# Substitutions in a nanobody against a VRR-NUC domain protein

The target was a VRR-NUC domain-containing protein from Eubacteriales.

Target sequence: MTAPATSHKESYYQAKILQWLKRTYPAAFIWKAAAGPYSQGGIPDICAIIDGHFYGFEVKRPEGGRLSKLQELTIQKINAAGGTAAVVSYPADCQRIIEGAIQ

Starting nanobody, numbered sequentially along its chain: QVQLVQSGGGLVQAGGSLRLSCAASVRLSDLSSMGWYRQAPGKQRELVADITVRGRTNYADSGKGRFTISRDNAKNTVYLQMNRLKPEDTAVYYCHARSPLRPGEDAWGQGTQVTVSS

Folding the sequences together gives this model.
């Protein structure tokens, strides 16, 4: 869906996804990753534990912010370790990742 | 540039079974999802089944109870087991995958014909 994409900052999409996650999975443990001088780089913007499983959602504007190499490698590392990390723009992207396409 | 190579398919009598295979050029854990679509002549491509990274499976009503999606992570391969086939299942079947890094950039297999004779 591309209709509203050009008018919103990344933080708008982060807020919509966070609100949707909290509403849809009220028992989940959800947080926004904080960046700091001693924190690990490349951590996805929104992290969640849902039914014991780690999800990391790197939020980008729909018309495509670029992934840094560090973000890309971190997503790959999370996935290799058994978590689930991906780039998303909308709650529907998260739903597809968590629940599958037939919903 | 994920490549998906399909095998299986062919002609089978109604009531028979086929197993479709789809080998990915990357680890399945490097994909956010994989699934199977089909397209019959004159119809739109429709989702048949998918499987998430966690192994959650979903099925379209048309194949529910007869079709099983599964995977072998060691072989980077996803399967569709189709049992009790009906002539209505006749279609070209396509393997599909999504990237965790590039939303909207899907990978598709080359397609395989499944023909179910009555």
């Amino acid at each position: 869906m591309t209709a509203p994409a050009t008018s919103h900052k990344e933080s708008y999409y982060q807020a919509k996804i966070l609100q949707w996650l909290k509403r849809t999975y009220p028992a989940a443990f959800i947080w926004k990753a904080a960046a700091g001088p001693y924190s690990q780089g490349g951590i996805p913007d929104i992290c969640a534990i849902i039914d014991g499983h780690f999800y990391g959602f790197e939020v980008k504007r729909p018309e495509g912010g670029r992934l840094s190499k560090l973000q890309e490698l971190t997503i790959q590392k999370i996935n290799a370790a058994g978590g689930t990390a991906a780039v998303v723009s909308y709650p529907a992207d998260c739903q597809r990742i968590i629940e599958g396409a037939i919903q | 540039q994920v490549q998906l190579v399909q095998s299986g398919g062919g002609l089978v009598q109604a009531g028979g079974s086929l197993r479709l295979s789809c080998a990915a050029s990357v680890r399945l854990s490097d994909l956010s999802s994989m699934g199977w679509y089909r397209q019959a002549p004159g119809k739109q491509r429709e989702l048949v089944a998918d499987i998430t990274v966690r192994g959650r499976t979903n099925y379209a009503d048309s194949g529910k109870g007869r079709f099983t999606i599964s995977r072998d992570n060691a072989k980077n391969t996803v399967y569709l087991q189709m049992n009790r086939l009906k002539p209505e299942d006749t279609a070209v079947y396509y393997c599909h995958a999504r990237s965790p890094l590039r939303p909207g950039e899907d990978a598709w297999g080359q397609g395989t014909q499944v023909t179910v004779s009555s």

All structures and binding outcomes were computed predictions, and none was tested by experiment.

## 1. R27G

The nanobody with R27G was predicted to match the current lead, at this stage the starting design. R27, in CDR1, had only grazed target A80, and glycine kept no steady contact. The long, charged side chain apparently contributed little. The substitution was not retained.

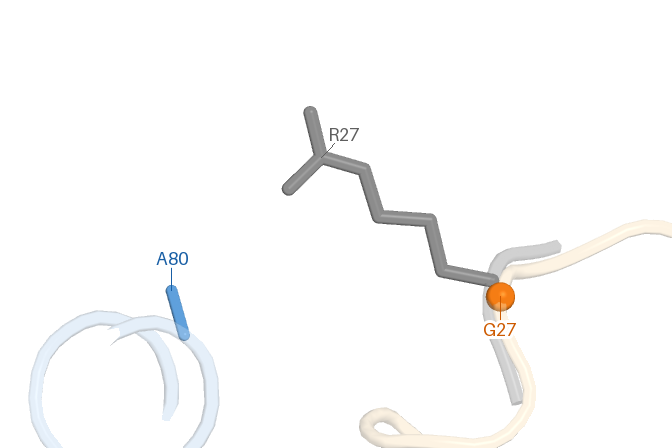
R27G near target A80, with the old side chain in gray, the new one in orange and target residues in blue. These views use one predicted model apiece and draw its polar contacts as dashes; only those that persist from model to model count as bonds in the text.

## 2. R54F+P103L

R54F+P103L was predicted to bind more loosely than the current lead and was discarded. In CDR2, R54 had hydrogen-bonded to target H53 and lain against it, while P103 in CDR3 had rested on target V87. Phenylalanine lacks arginine's hydrogen-bond donors, and leucine lacks proline's backbone constraint. With no reliable pose for the mutant, neither substitution could be singled out.

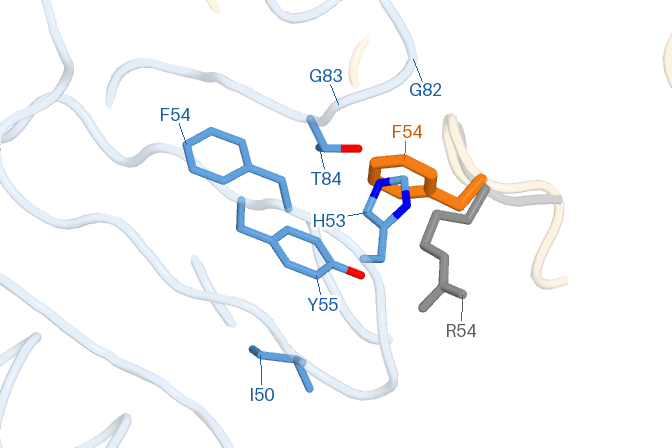
R54F, overlaid on the earlier design's pose, near target I50, H53, Y55 and T84.

## 3. T52S

The T52S mutant was expected to bind less avidly than the current lead. T52, in CDR2, had packed against target E99, but the mutant could not be placed with confidence. Serine keeps threonine's hydroxyl and loses its methyl group, which suggested that the methyl helped fill the interface or steady the loop. T52 stayed.

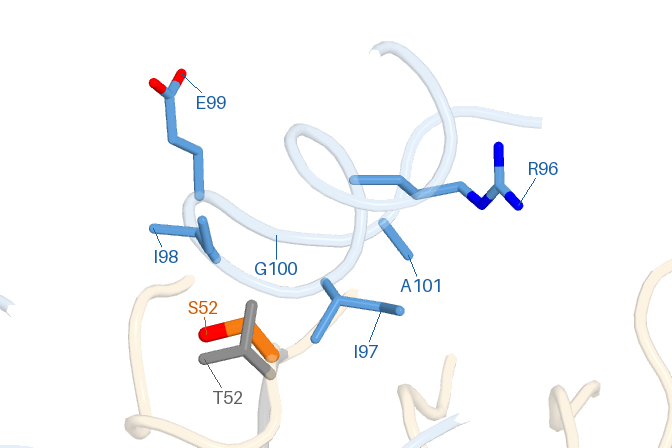
T52S beside target residues R96 to A101.

## 4. S29Y+D30N

According to the prediction, S29Y+D30N greatly enhanced binding. In CDR1, S29 had only brushed target N79, whereas Y29 lay against both N79 and A80. D30 had made no steady contact, and N30 lightly touched target Q76 and N79. The pair added an aromatic ring and removed a negative charge beside a target helix, but this comparison could not separate their effects. The mutant became the current lead.

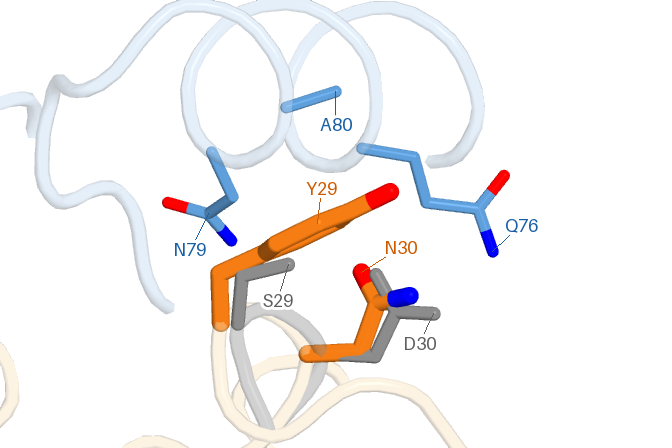
S29Y+D30N beside target Q76, N79 and A80.

## 5. N58K

The nanobody with N58K was predicted to underperform the current lead and was rejected. N58, in CDR2, had hydrogen-bonded to the backbone of target E99 and packed against target I102. Lysine merely rested on E99.

Nanobody R56 gained a salt bridge to target D51 but lost its packing against E99. Contacts from framework L47 to target I102 and from CDR2 V53 to target T84 also disappeared. A short amide seemed to suit this site better than a long, positively charged side chain.

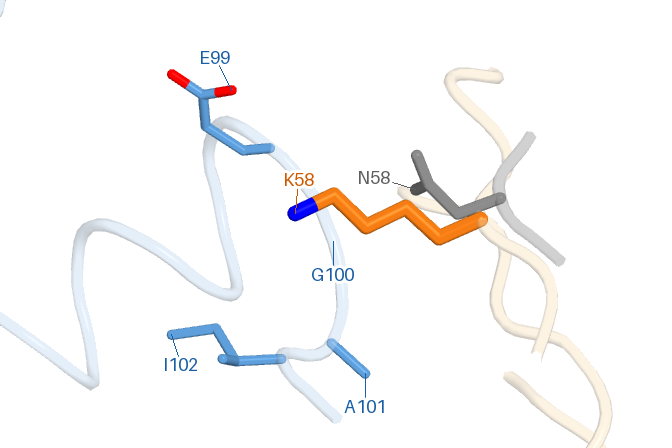
N58K near target E99, G100, A101 and I102.

## 6. P100F

P100F was probably indistinguishable from the current lead in computed affinity. P100, in CDR3, had sat against target A86 and formed a backbone-to-backbone hydrogen bond with target V87. Phenylalanine preserved both and also reached target T84 and I97.

The pose shifted, however. Nanobody N30 and T52 gained hydrogen bonds to target N79 and the G100 backbone, respectively, while L47 lost target A101 and I102, and D50 lost its packing on target G100. Gains and losses apparently cancelled, and proline was kept.

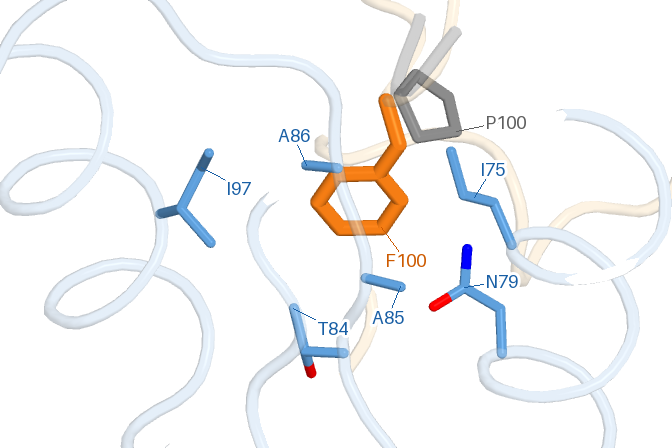
P100F near target T84, A85, A86 and I97.

## 7. Y29R+R98P

The Y29R+R98P mutant was expected to bind far less avidly than the current lead and was dropped. Arginine at nanobody position 29 only skimmed target N79, giving up tyrosine's packing on N79 and A80. In CDR3, R98 had packed against target R96 despite their like charges, and proline made no steady contact. Any relief of repulsion was apparently outweighed, perhaps by lost packing or a distorted loop, though either substitution could have been responsible.

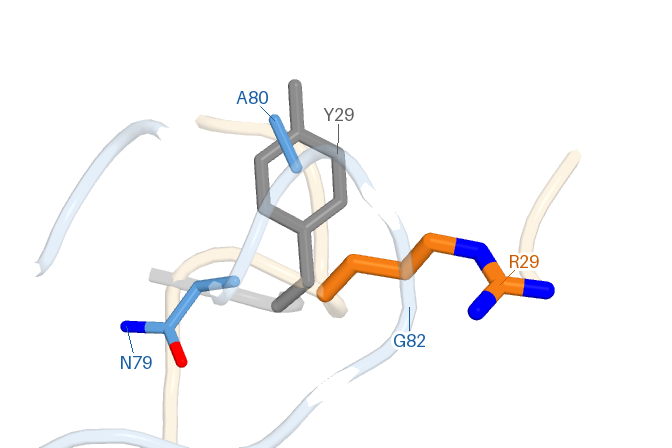
Y29R near target N79, A80 and G82.

## 8. Y29F

In the model, Y29F sharply diminished binding. Y29 had lain against target N79 and A80, but the phenylalanine mutant had no dependable pose. The residues differ only by a hydroxyl, so a polar group may have mattered here. No hydrogen bond from Y29 to the target had been seen, leaving the size of the loss unexplained. Tyrosine remained.

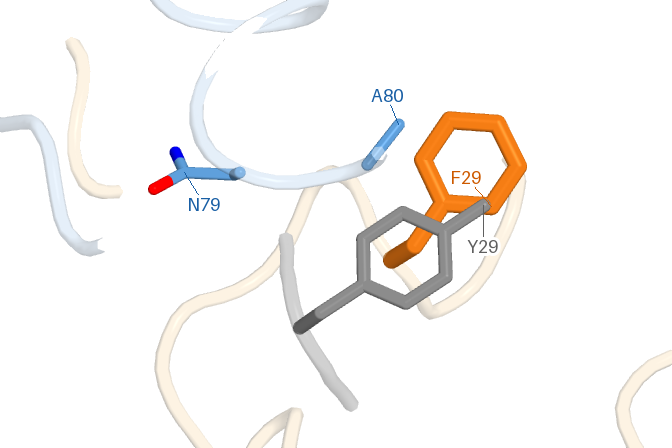
Y29F beside target N79 and A80.

## 9. V53P

The nanobody with V53P was predicted to outbind the current lead and replaced it. Valine and proline at this CDR2 position both packed against T84 on a target strand, so that contact did not explain the gain. Proline restricts backbone rotation and may have held the loop in a shape suited to binding.

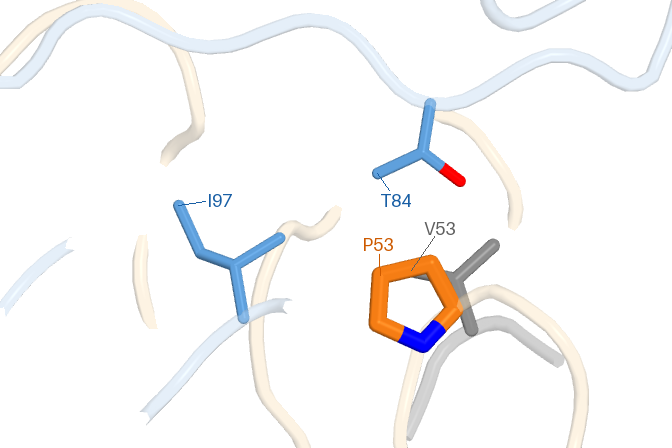
V53P near target T84 and I97.

## 10. N58I+P100F

N58I+P100F was computed to bind more loosely than the current lead and was set aside. Nanobody N58 had hydrogen-bonded to target Q103 and the E99 backbone while touching I102. Isoleucine, whose side chain cannot form hydrogen bonds, held no steady contact.

Nanobody F100 again added target T84 and I97, and the pose again shifted, parting framework L47 from target A101 and I102. Because P100F alone had been neutral in the previous lead, N58I was the likelier cause.

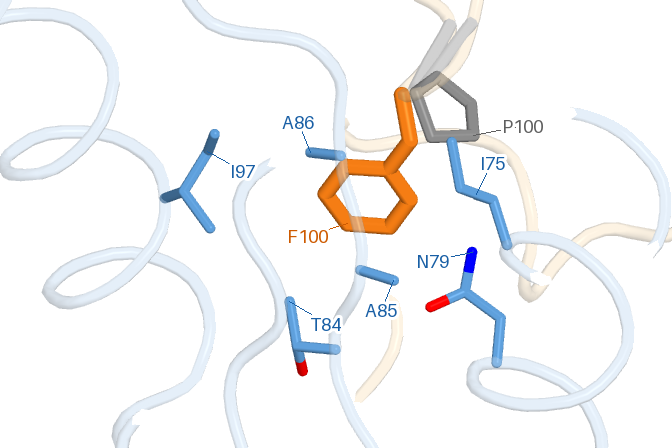
P100F near target I75, T84, A86 and I97.

## 11. T52N

The T52N mutant was expected to bind much less avidly than the current lead. Threonine's packing against target E99 gave way to glancing contacts with target I97 and I98. Nanobody L47 lost target I102, P53 lost target T84, and R54 lost its hydrogen bond to the backbone of target I50. These wider losses suggested that threonine's compact, branched shape helped seat CDR2, and it was retained.

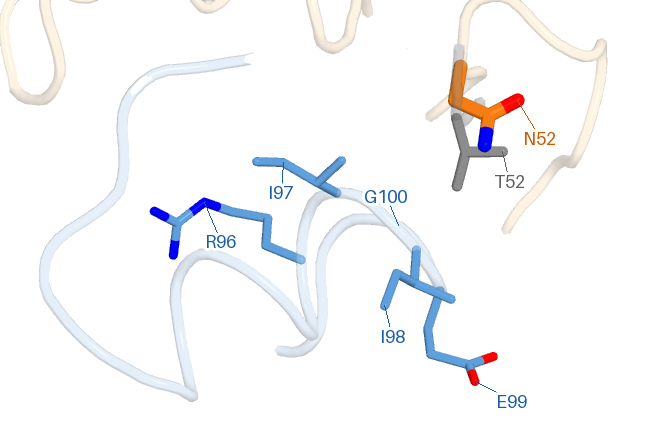
T52N beside target residues R96 to G100.

## 12. Y29F+R54N

By prediction, Y29F+R54N severely weakened binding, and neither substitution was kept. Nanobody Y29 had packed against target N79 and A80, while R54 had hydrogen-bonded to the backbones of target I50 and D51 and rested on H53. No trustworthy pose emerged. Asparagine may have been too short to replace arginine, but Y29F alone had already caused a large predicted loss, so the cost of R54N was unknown.

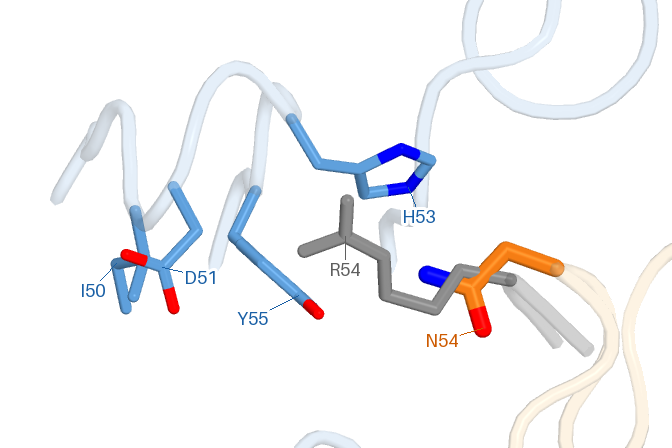
R54N, overlaid on the earlier design's pose, near target I50, D51, H53 and Y55.

## 13. T52S

The nanobody with T52S, now alongside Y29, N30 and P53, was predicted to fall far short of the current lead. Serine lost threonine's packing against target E99 and only brushed target I97, I98 and G100. A hydroxyl alone again seemed insufficient at this CDR2 position, and T52 stayed.

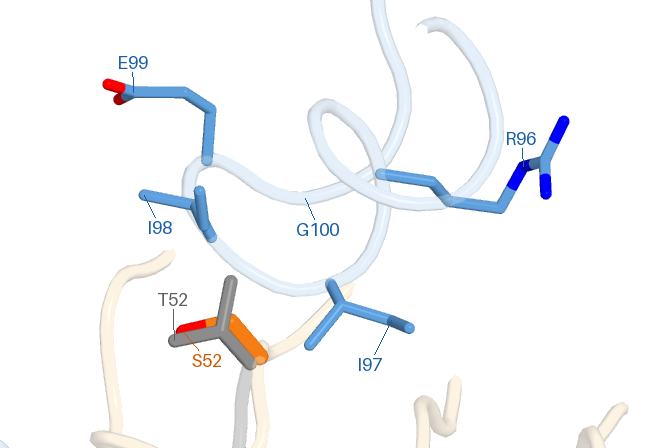
T52S near target I97, I98, E99 and G100.

## 14. Y29F

Y29F, this time alone in the P53 background, was computed to bind far more loosely than the current lead. Tyrosine had contacted target N79 and A80, whereas the mutant again could not be positioned reliably. Proline in CDR2 thus did not offset removal of the CDR1 hydroxyl, and the substitution was rejected.

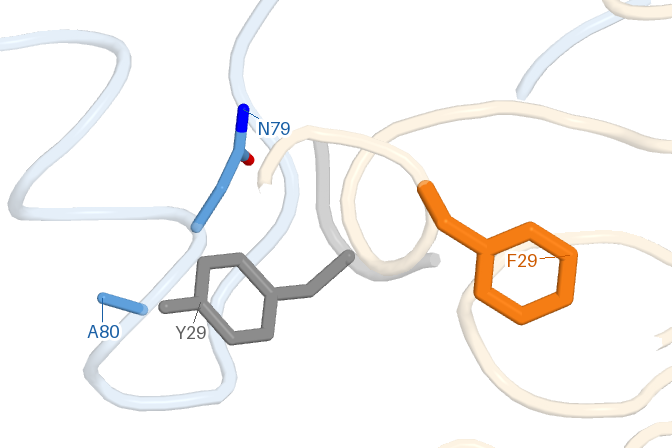
Y29F, overlaid on the earlier design's pose, beside target N79 and A80.

## 15. L101R

The L101R mutant was expected to bind far less avidly than the current lead and was discarded. L101, in CDR3, had nestled against target L67, E72 and I75. Arginine might have paired with E72, but no credible pose was found. A positive charge was plausibly a poor fit against the nonpolar L67 and I75.

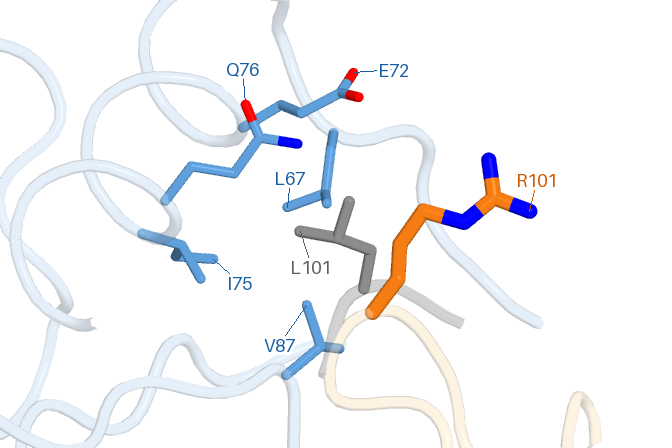
L101R, overlaid on the earlier design's pose, near target L67, E72 and I75.

## 16. P53Y+L101I

The model indicated that P53Y+L101I greatly diminished binding, so the lead stood. Nanobody P53 had touched target T84, and L101 had covered target L67, E72 and I75. The mutant's placement was uncertain. Tyrosine may have crowded or loosened CDR2, and isoleucine, which branches nearer the backbone than leucine, may have fitted poorly. Neither was tested alone.

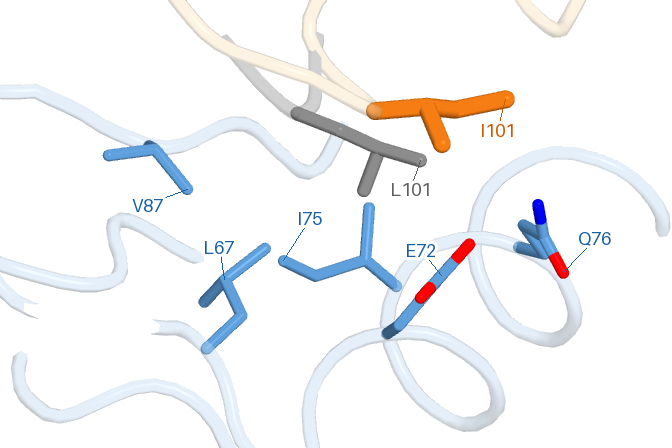
L101I, overlaid on the earlier design's pose, near target L67, E72 and I75.

## 17. L101Y

The nanobody with L101Y was predicted to match the current lead. Tyrosine kept leucine's contacts with target L67, E72 and I75, and added packing and a hydrogen bond to target Q76. The site evidently had room for an uncharged ring, although the extra contacts brought no predicted advantage. Leucine was kept.

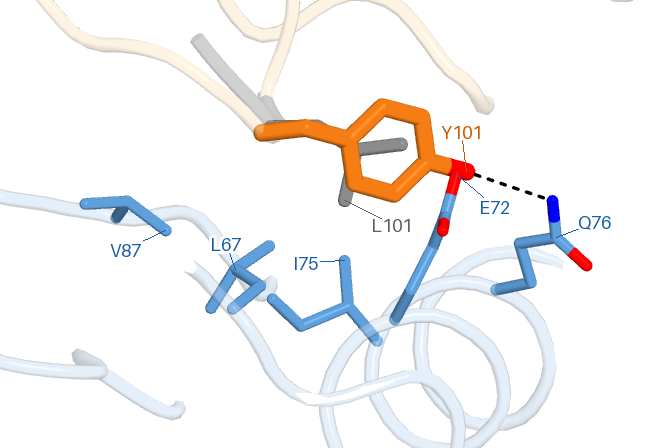
L101Y near target L67, E72, I75 and Q76.

## 18. Y29S

Y29S was predicted to bind more tightly than the current lead and was adopted. Serine only grazed target N79 and A80, where tyrosine had packed, so the contacts did not explain the improvement. Both residues carry a hydroxyl, unlike phenylalanine and arginine, but its role remained uncertain.

Restoring the original serine showed that the ring was dispensable here. It also pointed to D30N as the likelier source of the gain from S29Y+D30N, although D30N was never tested alone.

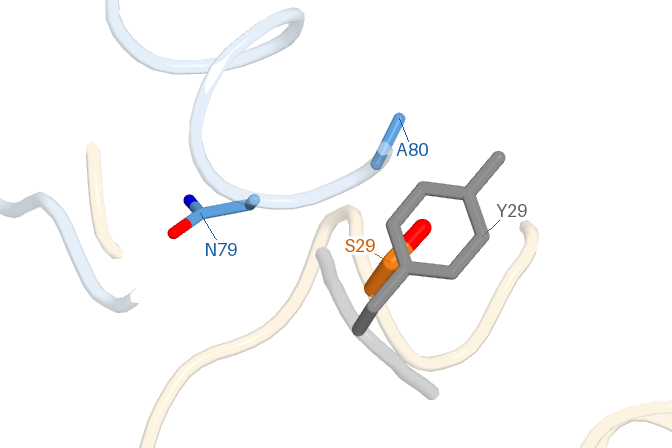
Y29S beside target N79 and A80.

## What the predictions favored

The best design carried D30N+V53P. It had a confidently modelled interface and was predicted to bind far better than the starting nanobody.

Final sequence: QVQLVQSGGGLVQAGGSLRLSCAASVRLSNLSSMGWYRQAPGKQRELVADITPRGRTNYADSGKGRFTISRDNAKNTVYLQMNRLKPEDTAVYYCHARSPLRPGEDAWGQGTQVTVSS

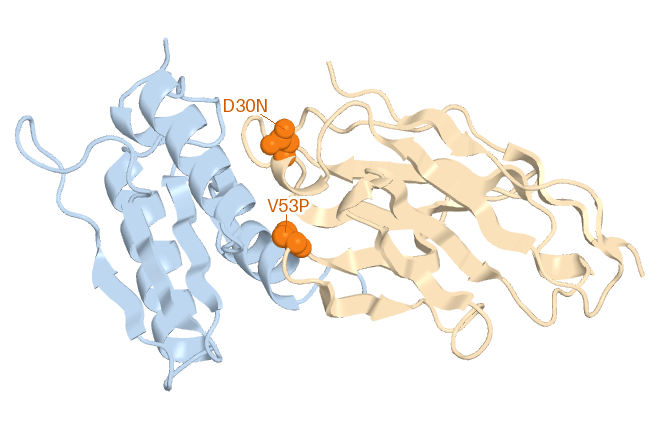
The final complex, with the target in pale blue, the nanobody in pale orange and side chains differing from the start as orange spheres.

CDR2 and CDR3 carried most of the interface. In CDR2, the predictions favored branched T52 against target E99, rigid P53 against target T84 and I97, and the N58 amide bonded to the E99 backbone. Nanobody R54 bonded to the backbones of target I50 and D51, while L47 and D50 met target I102.

In CDR3, P100 made a backbone hydrogen bond to target V87, flanked by R98 against target R96 and P103 against V87. Position 101 suited leucine or tyrosine against target L67, E72, I75 and Q76, and nanobody R102 formed a salt bridge with E72. In CDR1, the favored pair was small, polar S29 with neutral N30.

The predictions argued against phenylalanine at nanobody position 29, serine or asparagine at 52, lysine and probably isoleucine at 58, and arginine at 101. Replacements of R54, R98 and P103 fared poorly, but only in pairs. Larger rings at 100 and 101 added contacts without predicted gain, so the model favored preserving the fit of the loops over adding bulk.